Researcher: The target is a bacterial metallopeptidase family protein, and the chain shown may be just one of its domains.
Target sequence: MNRQDFIALVERSWAAIPGEFLERVDNLSLQVEDWADVETLAEVGFEDPRDLLGFYRGLPLDERGFDQLPGLPDVIVLYQRAIEEYARESGEGLLRVIRETLLHELAHYFGFSEEEMDHIEAHWAESGH
Starting binder, a 63-residue minibinder and our first template: MKRIILSKEEREELQRKGNELFEALMKALEEGDKEEFERAKRMLFEAMYILVMAEDLEDYLRQ

The predicted pose of the binder on its target:
């Protein structure tokens, strides 16, 4: 898919988030790249860019104060080609993979650990009946 | 497939609930209430998960 169409799907997913959150999180940017670079892969302990669908960089919500001066922006990056490859291999719809990836990275902003996210995702899968 | 489908009314109600949970989260953070912070965080993220993953009922029926 071309980049502009992919970005449109990402923006559609982002727009579903509650408006009070979107208005208050002015220091969080959302970016799209083809693949994670070598430095990012090394930081998370990966070697294959196909394995990293998204990335969060920044301070979790409970680690920053309300009155702090603006610092470097928090960033969520979605890796378009890794997401497309995963959707093809898994048989999941592309939009669904985008949404799952976005939510996973956003959980880091809220301060969830990878273990907590695994439990939350497993819970939702079970209660979907 | 695990599909979540919301009517317009259900989406609006969950959006309102999400906004309330965000305000509760920020209040708990400001007051240093760790127990309330964790409660509001989990509930807000659950609401956000449903809102982001859901399809609109009108779109589903239009097929």
């Amino acid at each position: 898919m071309n980049r502009q169409d992919f970005i449109a799907l990402v923006e559609r997913s982002w727009a579903a988030i509650p408006g009070e959150f979107l208005e208050r999180v002015d220091n969080l940017s959302l970016q799209v790249e083809d693949w994670a670079d070598v430095e990012t892969l090394a930081e998370v302990g990966f070697e294959d860019p196909r394995d990293l669908l998204g990335f969060y960089r920044g301070l979790p919500l409970d680690e920053r104060g309300f009155d702090q001066l603006p610092g470097l922006p928090d960033v969520i990056v979605l890796y378009q080609r890794a997401i497309e490859e995963y959707a093809r291999e898994s048989g999941e719809g592309l939009l669904r993979v985008i949404r799952e990836t976005l939510l996973h990275e956003l959980a880091h902003y809220f301060g969830f650990s990878e273990e907590e996210m695994d439990h939350i995702e497993a819970h939702w899968a079970e209660s979907g009946h | 497939m695990k599909r979540i489908i919301l009517s317009k009314e259900e989406r609006e109600e969950l959006q309102r609930k999400g906004n309330e949970l965000f305000e509760a989260l920020m209040k708990a953070l400001e007051e240093g209430d760790k127990e309330e912070f964790e409660r509001a965080k989990r509930m807000l993220f659950e609401a956000m998960y449903i809102l982001v993953m859901a399809e609109d009922l009108e779109d589903y029926l239009r097929q």
The structures and binding effects discussed here are all computed; plausible as they may be, none has been measured. Round 1 joins two swaps, N19E in helix 1 and M53R near the end of helix 2. Weaker or stronger: the binder with N19E/M53R?

Modeller: Weaker, and by a wide margin, in the predictions. In the template, N19's side chain hydrogen-bonds to the backbone of the target's E20 and rests against that residue. M53 lies against the target's R96, R99, E100 and L103. With both swaps the model no longer settles on a trustworthy pose, so there are no new contacts to read. R53 would bring positive charge towards two target arginines, which may be part of the trouble, but the swaps can't be separated. The template stays.

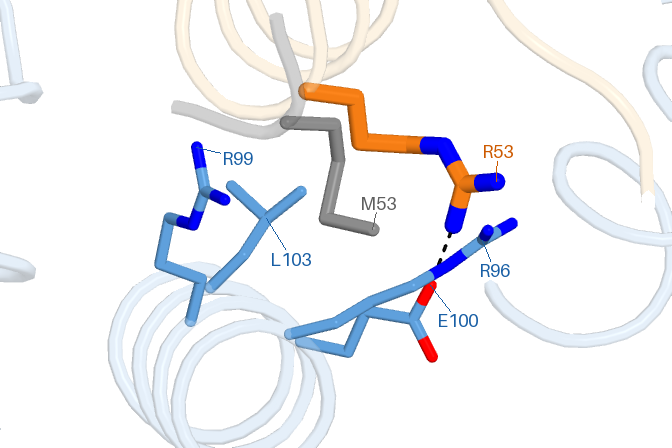
M53R, with the old side chain in gray, the new one in orange and the target's R96, R99, E100 and L103 in blue. In every panel, a dashed line is a polar contact in that particular model; the description keeps to bonds found in a majority of the models.

Researcher: Round 2 stays in helix 1. Is the interaction with the target likely to be reinforced by E23K/M26L?

Modeller: No, it is predicted to be left about as it is. E23 sits near the target's E20, like charge beside like. K23 turns that into a salt bridge with E20. M26 touches the target's L61 and F66, while L26 keeps F66 and trades L61 for R24. Perhaps the new charge pair and the lost L61 contact cancel out, though the pair of swaps can't show that. The template is unchanged.

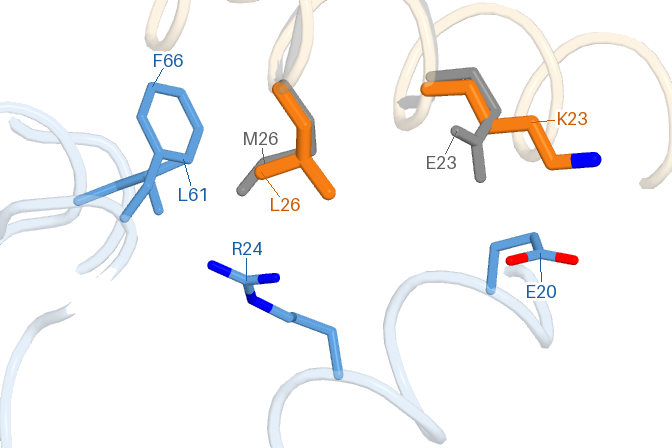
E23K and M26L beside the target's E20, R24, L61 and F66.

Researcher: Round 3 takes one residue from the N-terminal loop and one from helix 2. Good or bad for binding: K2M/Y49G?

Modeller: Bad, and heavily so, on the predictions. K2 makes only slight contact with the target's R96 and A125. Y49 does more, laying its ring against L103 and W124 of the target. After the swaps no reliable pose emerges. Glycine has no side chain to replace that aromatic contact, which is the likelier source of the loss, but K2M came along too. We keep the template.

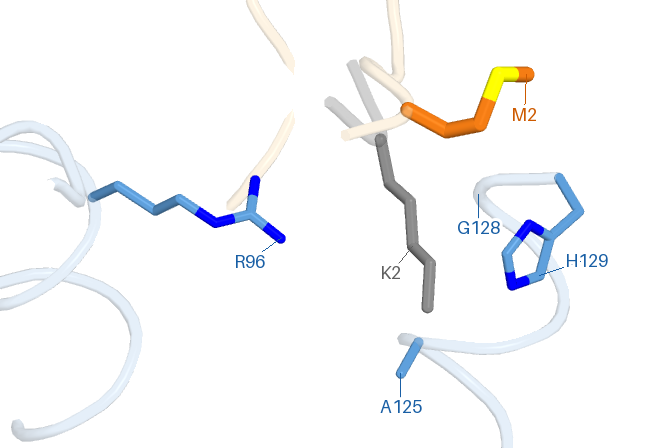
K2M near the target's R96, A125, G128 and H129.

Researcher: Round 4 is a single swap in helix 1, reversing a charge. I'm working through a panel of designs and want your view: does E30R make the binder stick better to the target?

Modeller: No, it is predicted to make binding plainly worse. E30 rests against the target's F66, whereas R30 finds no lasting contact. Its neighbours lose ground as well: F22 leaves the target's E20, M26 leaves F66 and L29 leaves L61. The arginine seems to lack a partner here. The template stands.

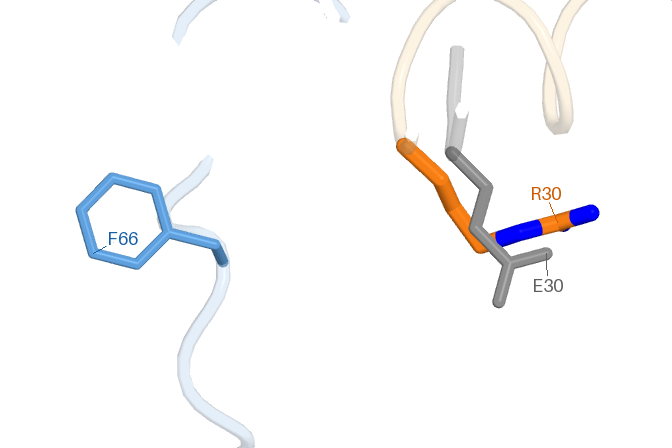
E30R beside the target's F66.

Researcher: Round 5 trades a large aromatic in helix 1 for a small polar residue. Could F22T cost the binder some of its grip on the target?

Modeller: No, the predicted grip tightens, by a clear step. F22 touches the target's E20, F21 and R24; T22 keeps the first two. M26 picks up R24 and L44 picks up F21, but L25 loses F110, and both M26 and L29 lose L61. That tally doesn't explain the gain. A smaller, more polar side chain may simply sit better beside the charged E20. F22T is carried forward, so the template now has T22.

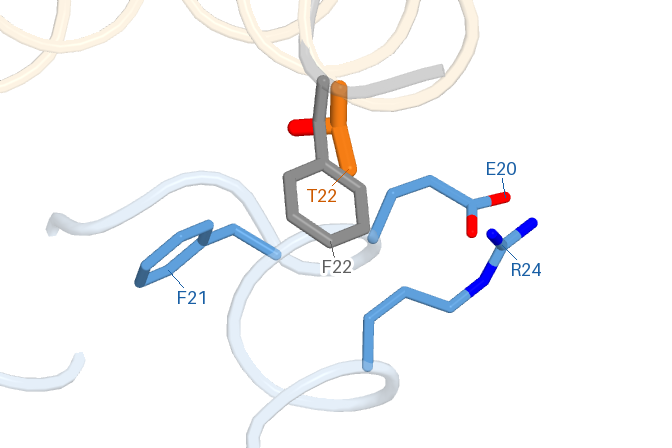
F22T beside the target's E20, F21 and R24.

Researcher: Round 6 puts a bulkier ring in helix 1 of the new template. Does L29F improve binding to the target?

Modeller: No, it's predicted to be roughly neutral. L29 now lies against the target's G65 and F66, and F29 keeps only G65. The extra bulk seems to find nothing new to hold. L29 remains in the template.

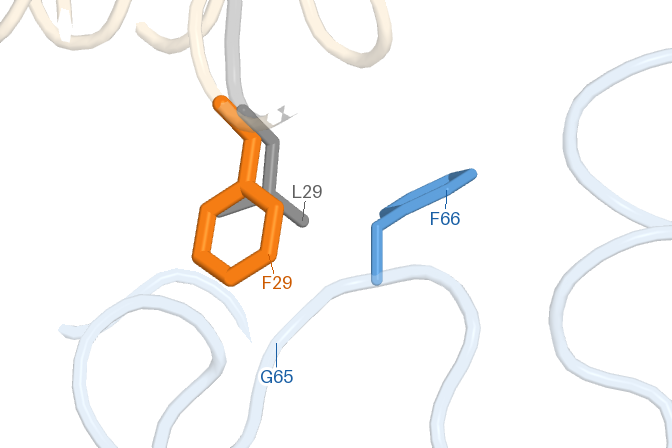
L29F beside the target's G65 and F66.

Researcher: Round 7 pairs a small trim in the N-terminal loop with the loss of a charge in helix 2. Weaker or stronger: the binder with I5V/K41I?

Modeller: Much weaker, as modelled. I5 has no lasting contact, and V5 only grazes the target's W124 and H129. K41 lies along the target's F110 and F112, but I41 packs against F21 instead, and the whole binder shifts. In the new pose Q15 loses its hydrogen bond to the backbone of the target's A16, and N19 loses those to G19 and E20. A greasy residue at 41 may favor this other placement, though I5V can't be ruled out. The template holds.

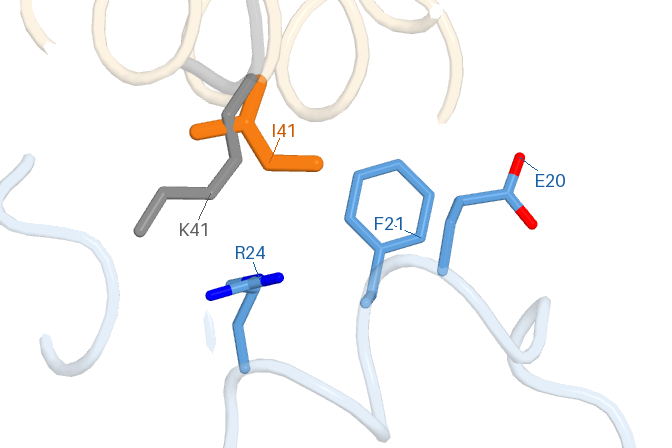
K41I near the target's E20, F21 and R24, with the old binder laid onto the new pose.

Researcher: Round 8 puts a negative charge in helix 2. Is the interaction with the target likely to be reinforced by V52E?

Modeller: No, it is likely undermined, and the predicted drop is large. The contacts alone wouldn't tell you so. V52 hydrogen-bonds through its backbone to the target's R99 and packs against R99 and L103. E52 keeps all of that and adds a salt bridge with R99, a hydrogen bond to S13 and contact with A16. Elsewhere, M26 loses F66 and M53 loses R99. Perhaps placing a charge beside greasy L103 costs more than the new polar contacts return. V52 stays in the template.

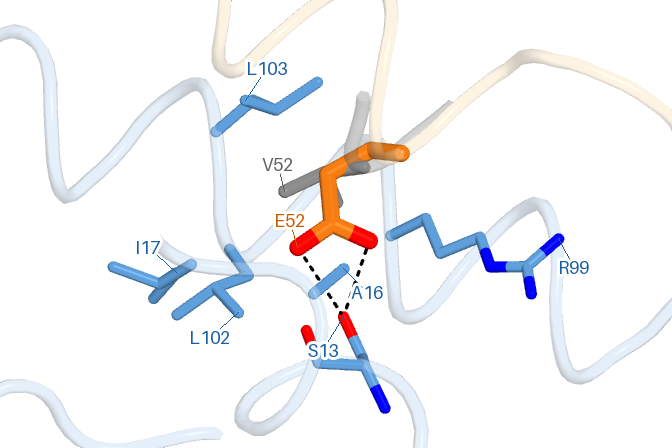
V52E among the target's S13, A16, I17, R99, L102 and L103.

Researcher: Round 9 returns to position 19 in helix 1, this time with a large aromatic. Good or bad for binding: N19W?

Modeller: Bad, and by a large predicted margin. In the current template N19's side chain hydrogen-bonds to the backbone of the target's G19 and E20. W19 leaves the model without a dependable pose. Tryptophan is far bulkier and mostly nonpolar, so it probably can't stand in for a compact polar side chain here. The template keeps N19.

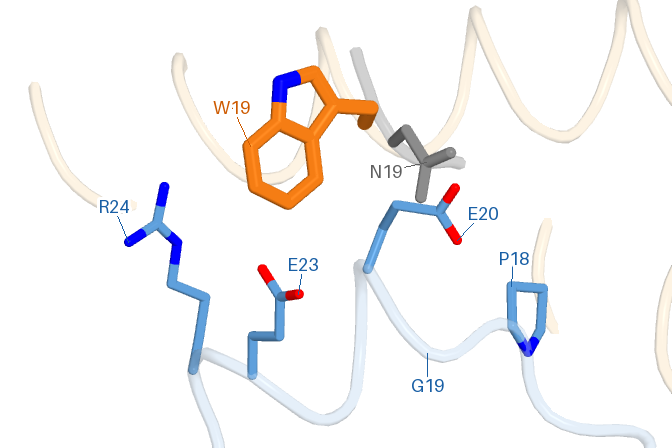
N19W near the target's P18, G19, E20, E23 and R24.

Researcher: Round 10 puts an arginine in each helix. From the same panel: does L29R/F37R make the binder stick better to the target?

Modeller: No, it is predicted to make binding far worse. L29 lies against the target's G65 and F66, and F37 against L61 and D62. With two arginines the pose can't be trusted. Both swaps replace greasy side chains with charged ones next to a partly greasy patch, a likely reason for the loss, but how much each contributes is unknown. No change to the template.

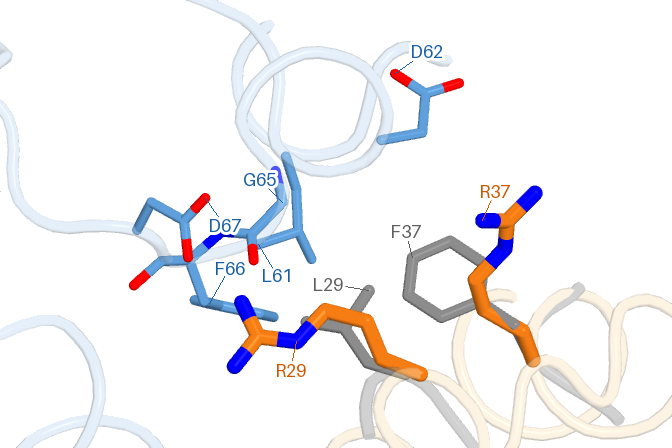
L29R and F37R near the target's L61, D62, G65, F66 and D67, with the variant laid onto the earlier design's pose.

Researcher: Round 11 keeps position 37 greasy but removes its ring, and makes position 46 greasy too. Could F37I/E46L cost the binder some of its grip on the target?

Modeller: Yes, the predicted grip loosens badly. F37 covers the target's L61 and D62, while E46 has no lasting contact in this template. The swapped binder gives no firm pose. Isoleucine lacks the flat aromatic face of phenylalanine, which may matter at 37, but E46L could share the blame. The template stays put.

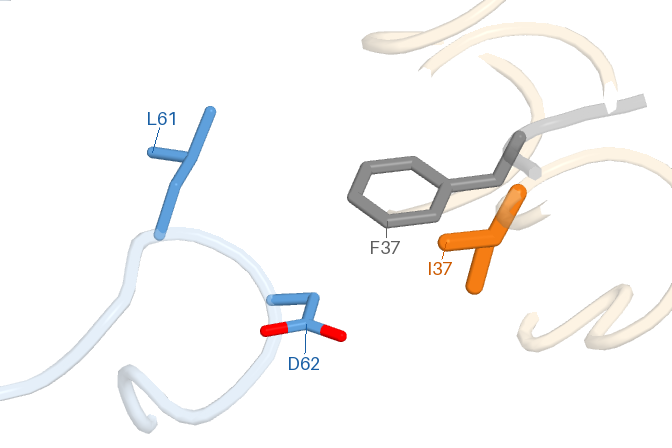
F37I beside the target's L61 and D62.

Researcher: Round 12 has two swaps in helix 2, an aromatic at 46 and a positive charge at 53. Does E46Y/M53K improve binding to the target?

Modeller: No, it's predicted to make binding much worse, even with some new contacts. Y46 reaches the target's I120, H123 and W124, and K53 forms a salt bridge with E100. But K53 gives up M53's packing on R96, R99 and L103. As with M53R, a positive charge near two target arginines is a plausible cost, and again a partner swap clouds the reading. The template is kept.

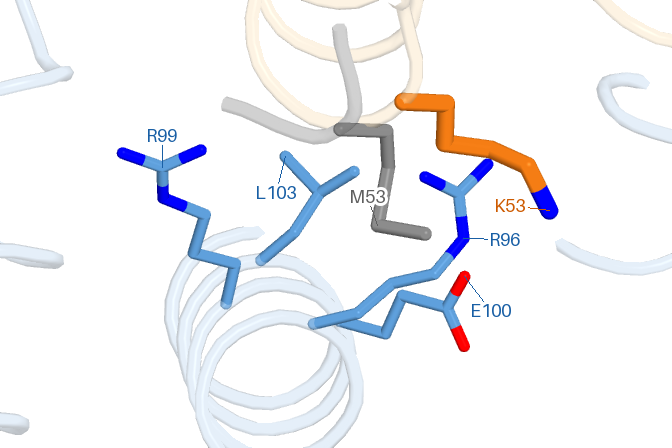
M53K near the target's R96, R99, E100 and L103.

Researcher: Round 13 makes two modest changes in size or charge, one in each helix. Weaker or stronger: the binder with N19D/M48I?

Modeller: Stronger, by a clear step, in the predictions. D19 keeps the side-chain hydrogen bond to the backbone of the target's E20 but drops the one to G19. M48 packs against the target's I17, P18, F21 and F110; I48 holds all four and adds L106. The branched isoleucine may fill this greasy pocket better, but neither swap was tried alone. Both go forward, so the template now carries D19, T22 and I48.

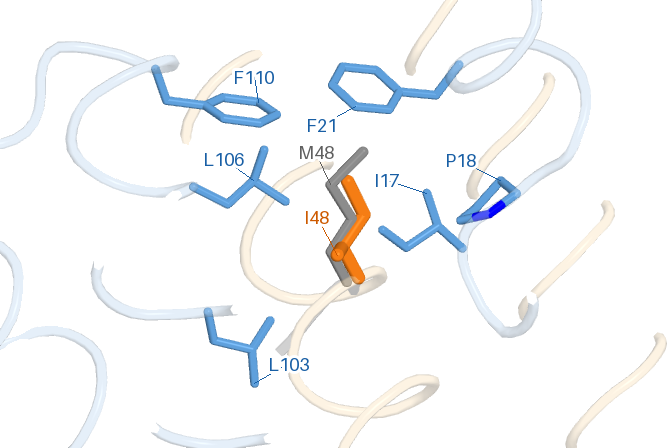
M48I among the target's I17, P18, F21, L103, L106 and F110.

Researcher: Round 14 swaps two helix 1 residues in that template. Is the interaction with the target likely to be reinforced by Q15E/E30Y?

Modeller: No, it is likely left as is, according to the predictions. Q15's side chain hydrogen-bonds to the backbone of the target's A16, whereas E15 only brushes P18. Position 30 has no lasting contact before or after. The contacts don't say why losing that hydrogen bond costs so little; it may be worth little, or Y30 may offset it in some unseen way. The template is as before.

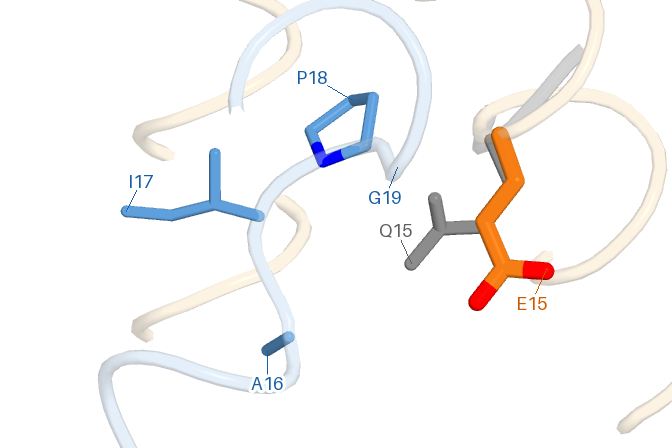
Q15E near the target's A16, I17, P18 and G19.

Researcher: Round 15 brings K41I back with a different partner, and both swaps replace a charge with a greasy side chain. Good or bad for binding: E23L/K41I?

Modeller: Bad, with a large predicted loss. E23 pairs with the target's R24 in a salt bridge, and L23 touches nothing lastingly. I41 keeps F110, drops F112 and gains F21 and R24. The binder shifts again, and Q15 and D19 lose their hydrogen bonds to the backbone of the target's A16 and E20. Both rounds with K41I show such a shift, so the lysine probably helps hold the pose, although each had a second swap. The template keeps E23 and K41.

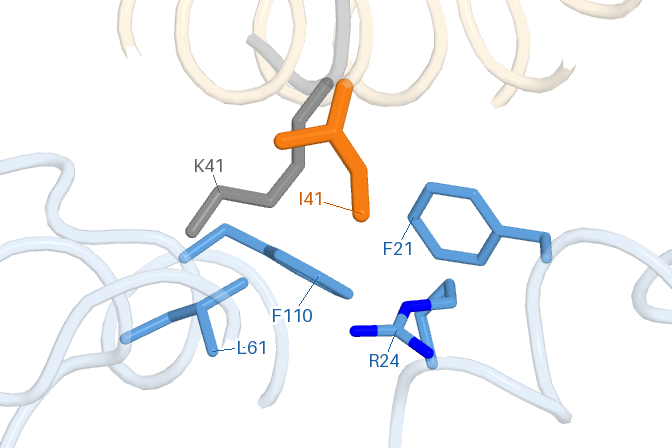
K41I near the target's F21, R24, L61 and F110, with the old binder laid onto the new pose.

Researcher: Round 16 strips a side chain from helix 2. Another from the panel: does L51G make the binder stick better to the target?

Modeller: No, it is predicted to make binding plainly worse. L51 packs against the target's P18, and G51 merely grazes A16. The loss of that greasy contact is the simplest explanation. L51 stays in the template.

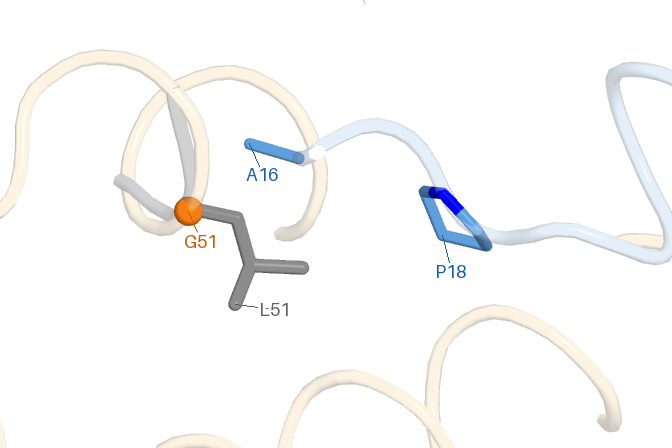
L51G near the target's A16 and P18.

Researcher: Round 17 trades a charge for an aromatic in helix 2. Could R42Y cost the binder some of its grip on the target?

Modeller: No, the predicted grip stays about as before. R42 packs on the target's F112 and forms a salt bridge with E116. Y42 keeps F112, adds I120 and holds E116 by a hydrogen bond instead. That looks like an even trade, since tyrosine offers both a ring and a polar group. The template retains R42.

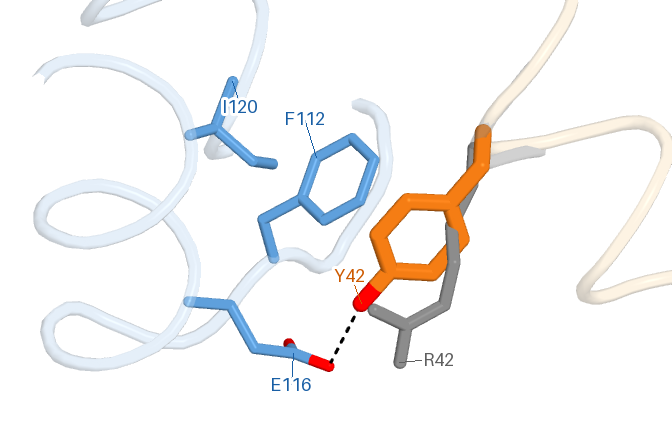
R42Y beside the target's F112, E116 and I120.

Researcher: Round 18 enlarges two neighbours in helix 2. Does L51F/V52L improve binding to the target?

Modeller: No, it's predicted to make binding plainly worse. F51 keeps the target's P18 and adds F21. L52 keeps its packing on R99 and L103 and gains S13 and I17, but its backbone hydrogen bond to R99 is gone. So are the side-chain hydrogen bonds from Q15 to A16 and from D19 to E20. The extra bulk may push the helices slightly out of place, though which swap matters more is open. The template stands.

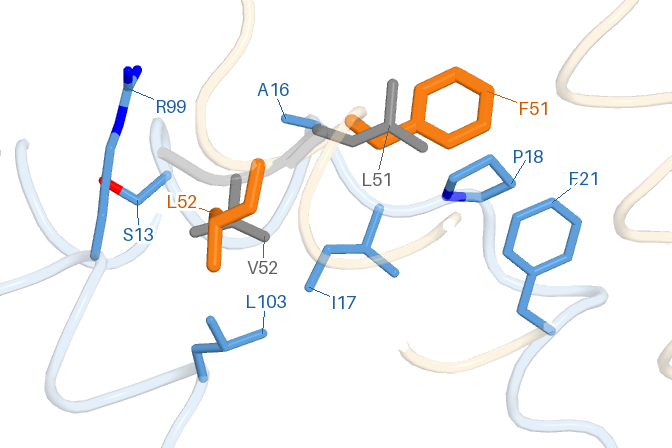
L51F and V52L among the target's S13, A16, I17, P18, F21, R99 and L103.

Researcher: Which design is the overall best, then?

Modeller: The template from round 13, which is the starting binder with N19D, F22T and M48I. It is predicted to bind far better than the start, and its modelled interface is confident.
Best design: MKRIILSKEEREELQRKGDELTEALMKALEEGDKEEFERAKRMLFEAIYILVMAEDLEDYLRQ

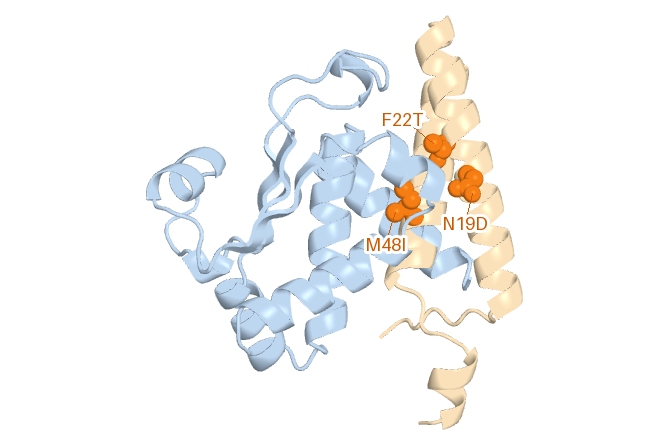
The whole final complex, with the target in pale blue, the binder in pale orange and the side chains that differ from the start as orange spheres.

Researcher: What does this target want from a binder?

Modeller: The predictions favor a greasy core on helix 2 with small polar contacts on helix 1. At 48, a side chain such as isoleucine suits the pocket formed by the target's I17, P18, F21, L106 and F110. F45 and L44 also pack there or nearby, but neither was varied. Leucine at 51 covers P18, and glycine there does worse. Valine at 52 suits R99 and L103; glutamate does much worse, and leucine did worse alongside L51F. Keep M53 uncharged, since arginine and lysine both went with large losses, each in a pair. Aromatics at 37 and 49 look valuable, with the same caveat.

On helix 1, position 19 favors a compact polar side chain that can reach the backbone of E20. Aspartate came through in a winning pair, tryptophan fails alone, and glutamate fell in a losing pair, so reach may matter as well as charge. Threonine at 22 beats phenylalanine. Avoid arginine at 30, and be wary of isoleucine at 41, where the pose shifted both times. Position 42 takes arginine or tyrosine equally well, and 29 tolerates phenylalanine. Above all, a new contact is no guarantee: V52E and E46Y/M53K both gained some and were still predicted to bind much worse.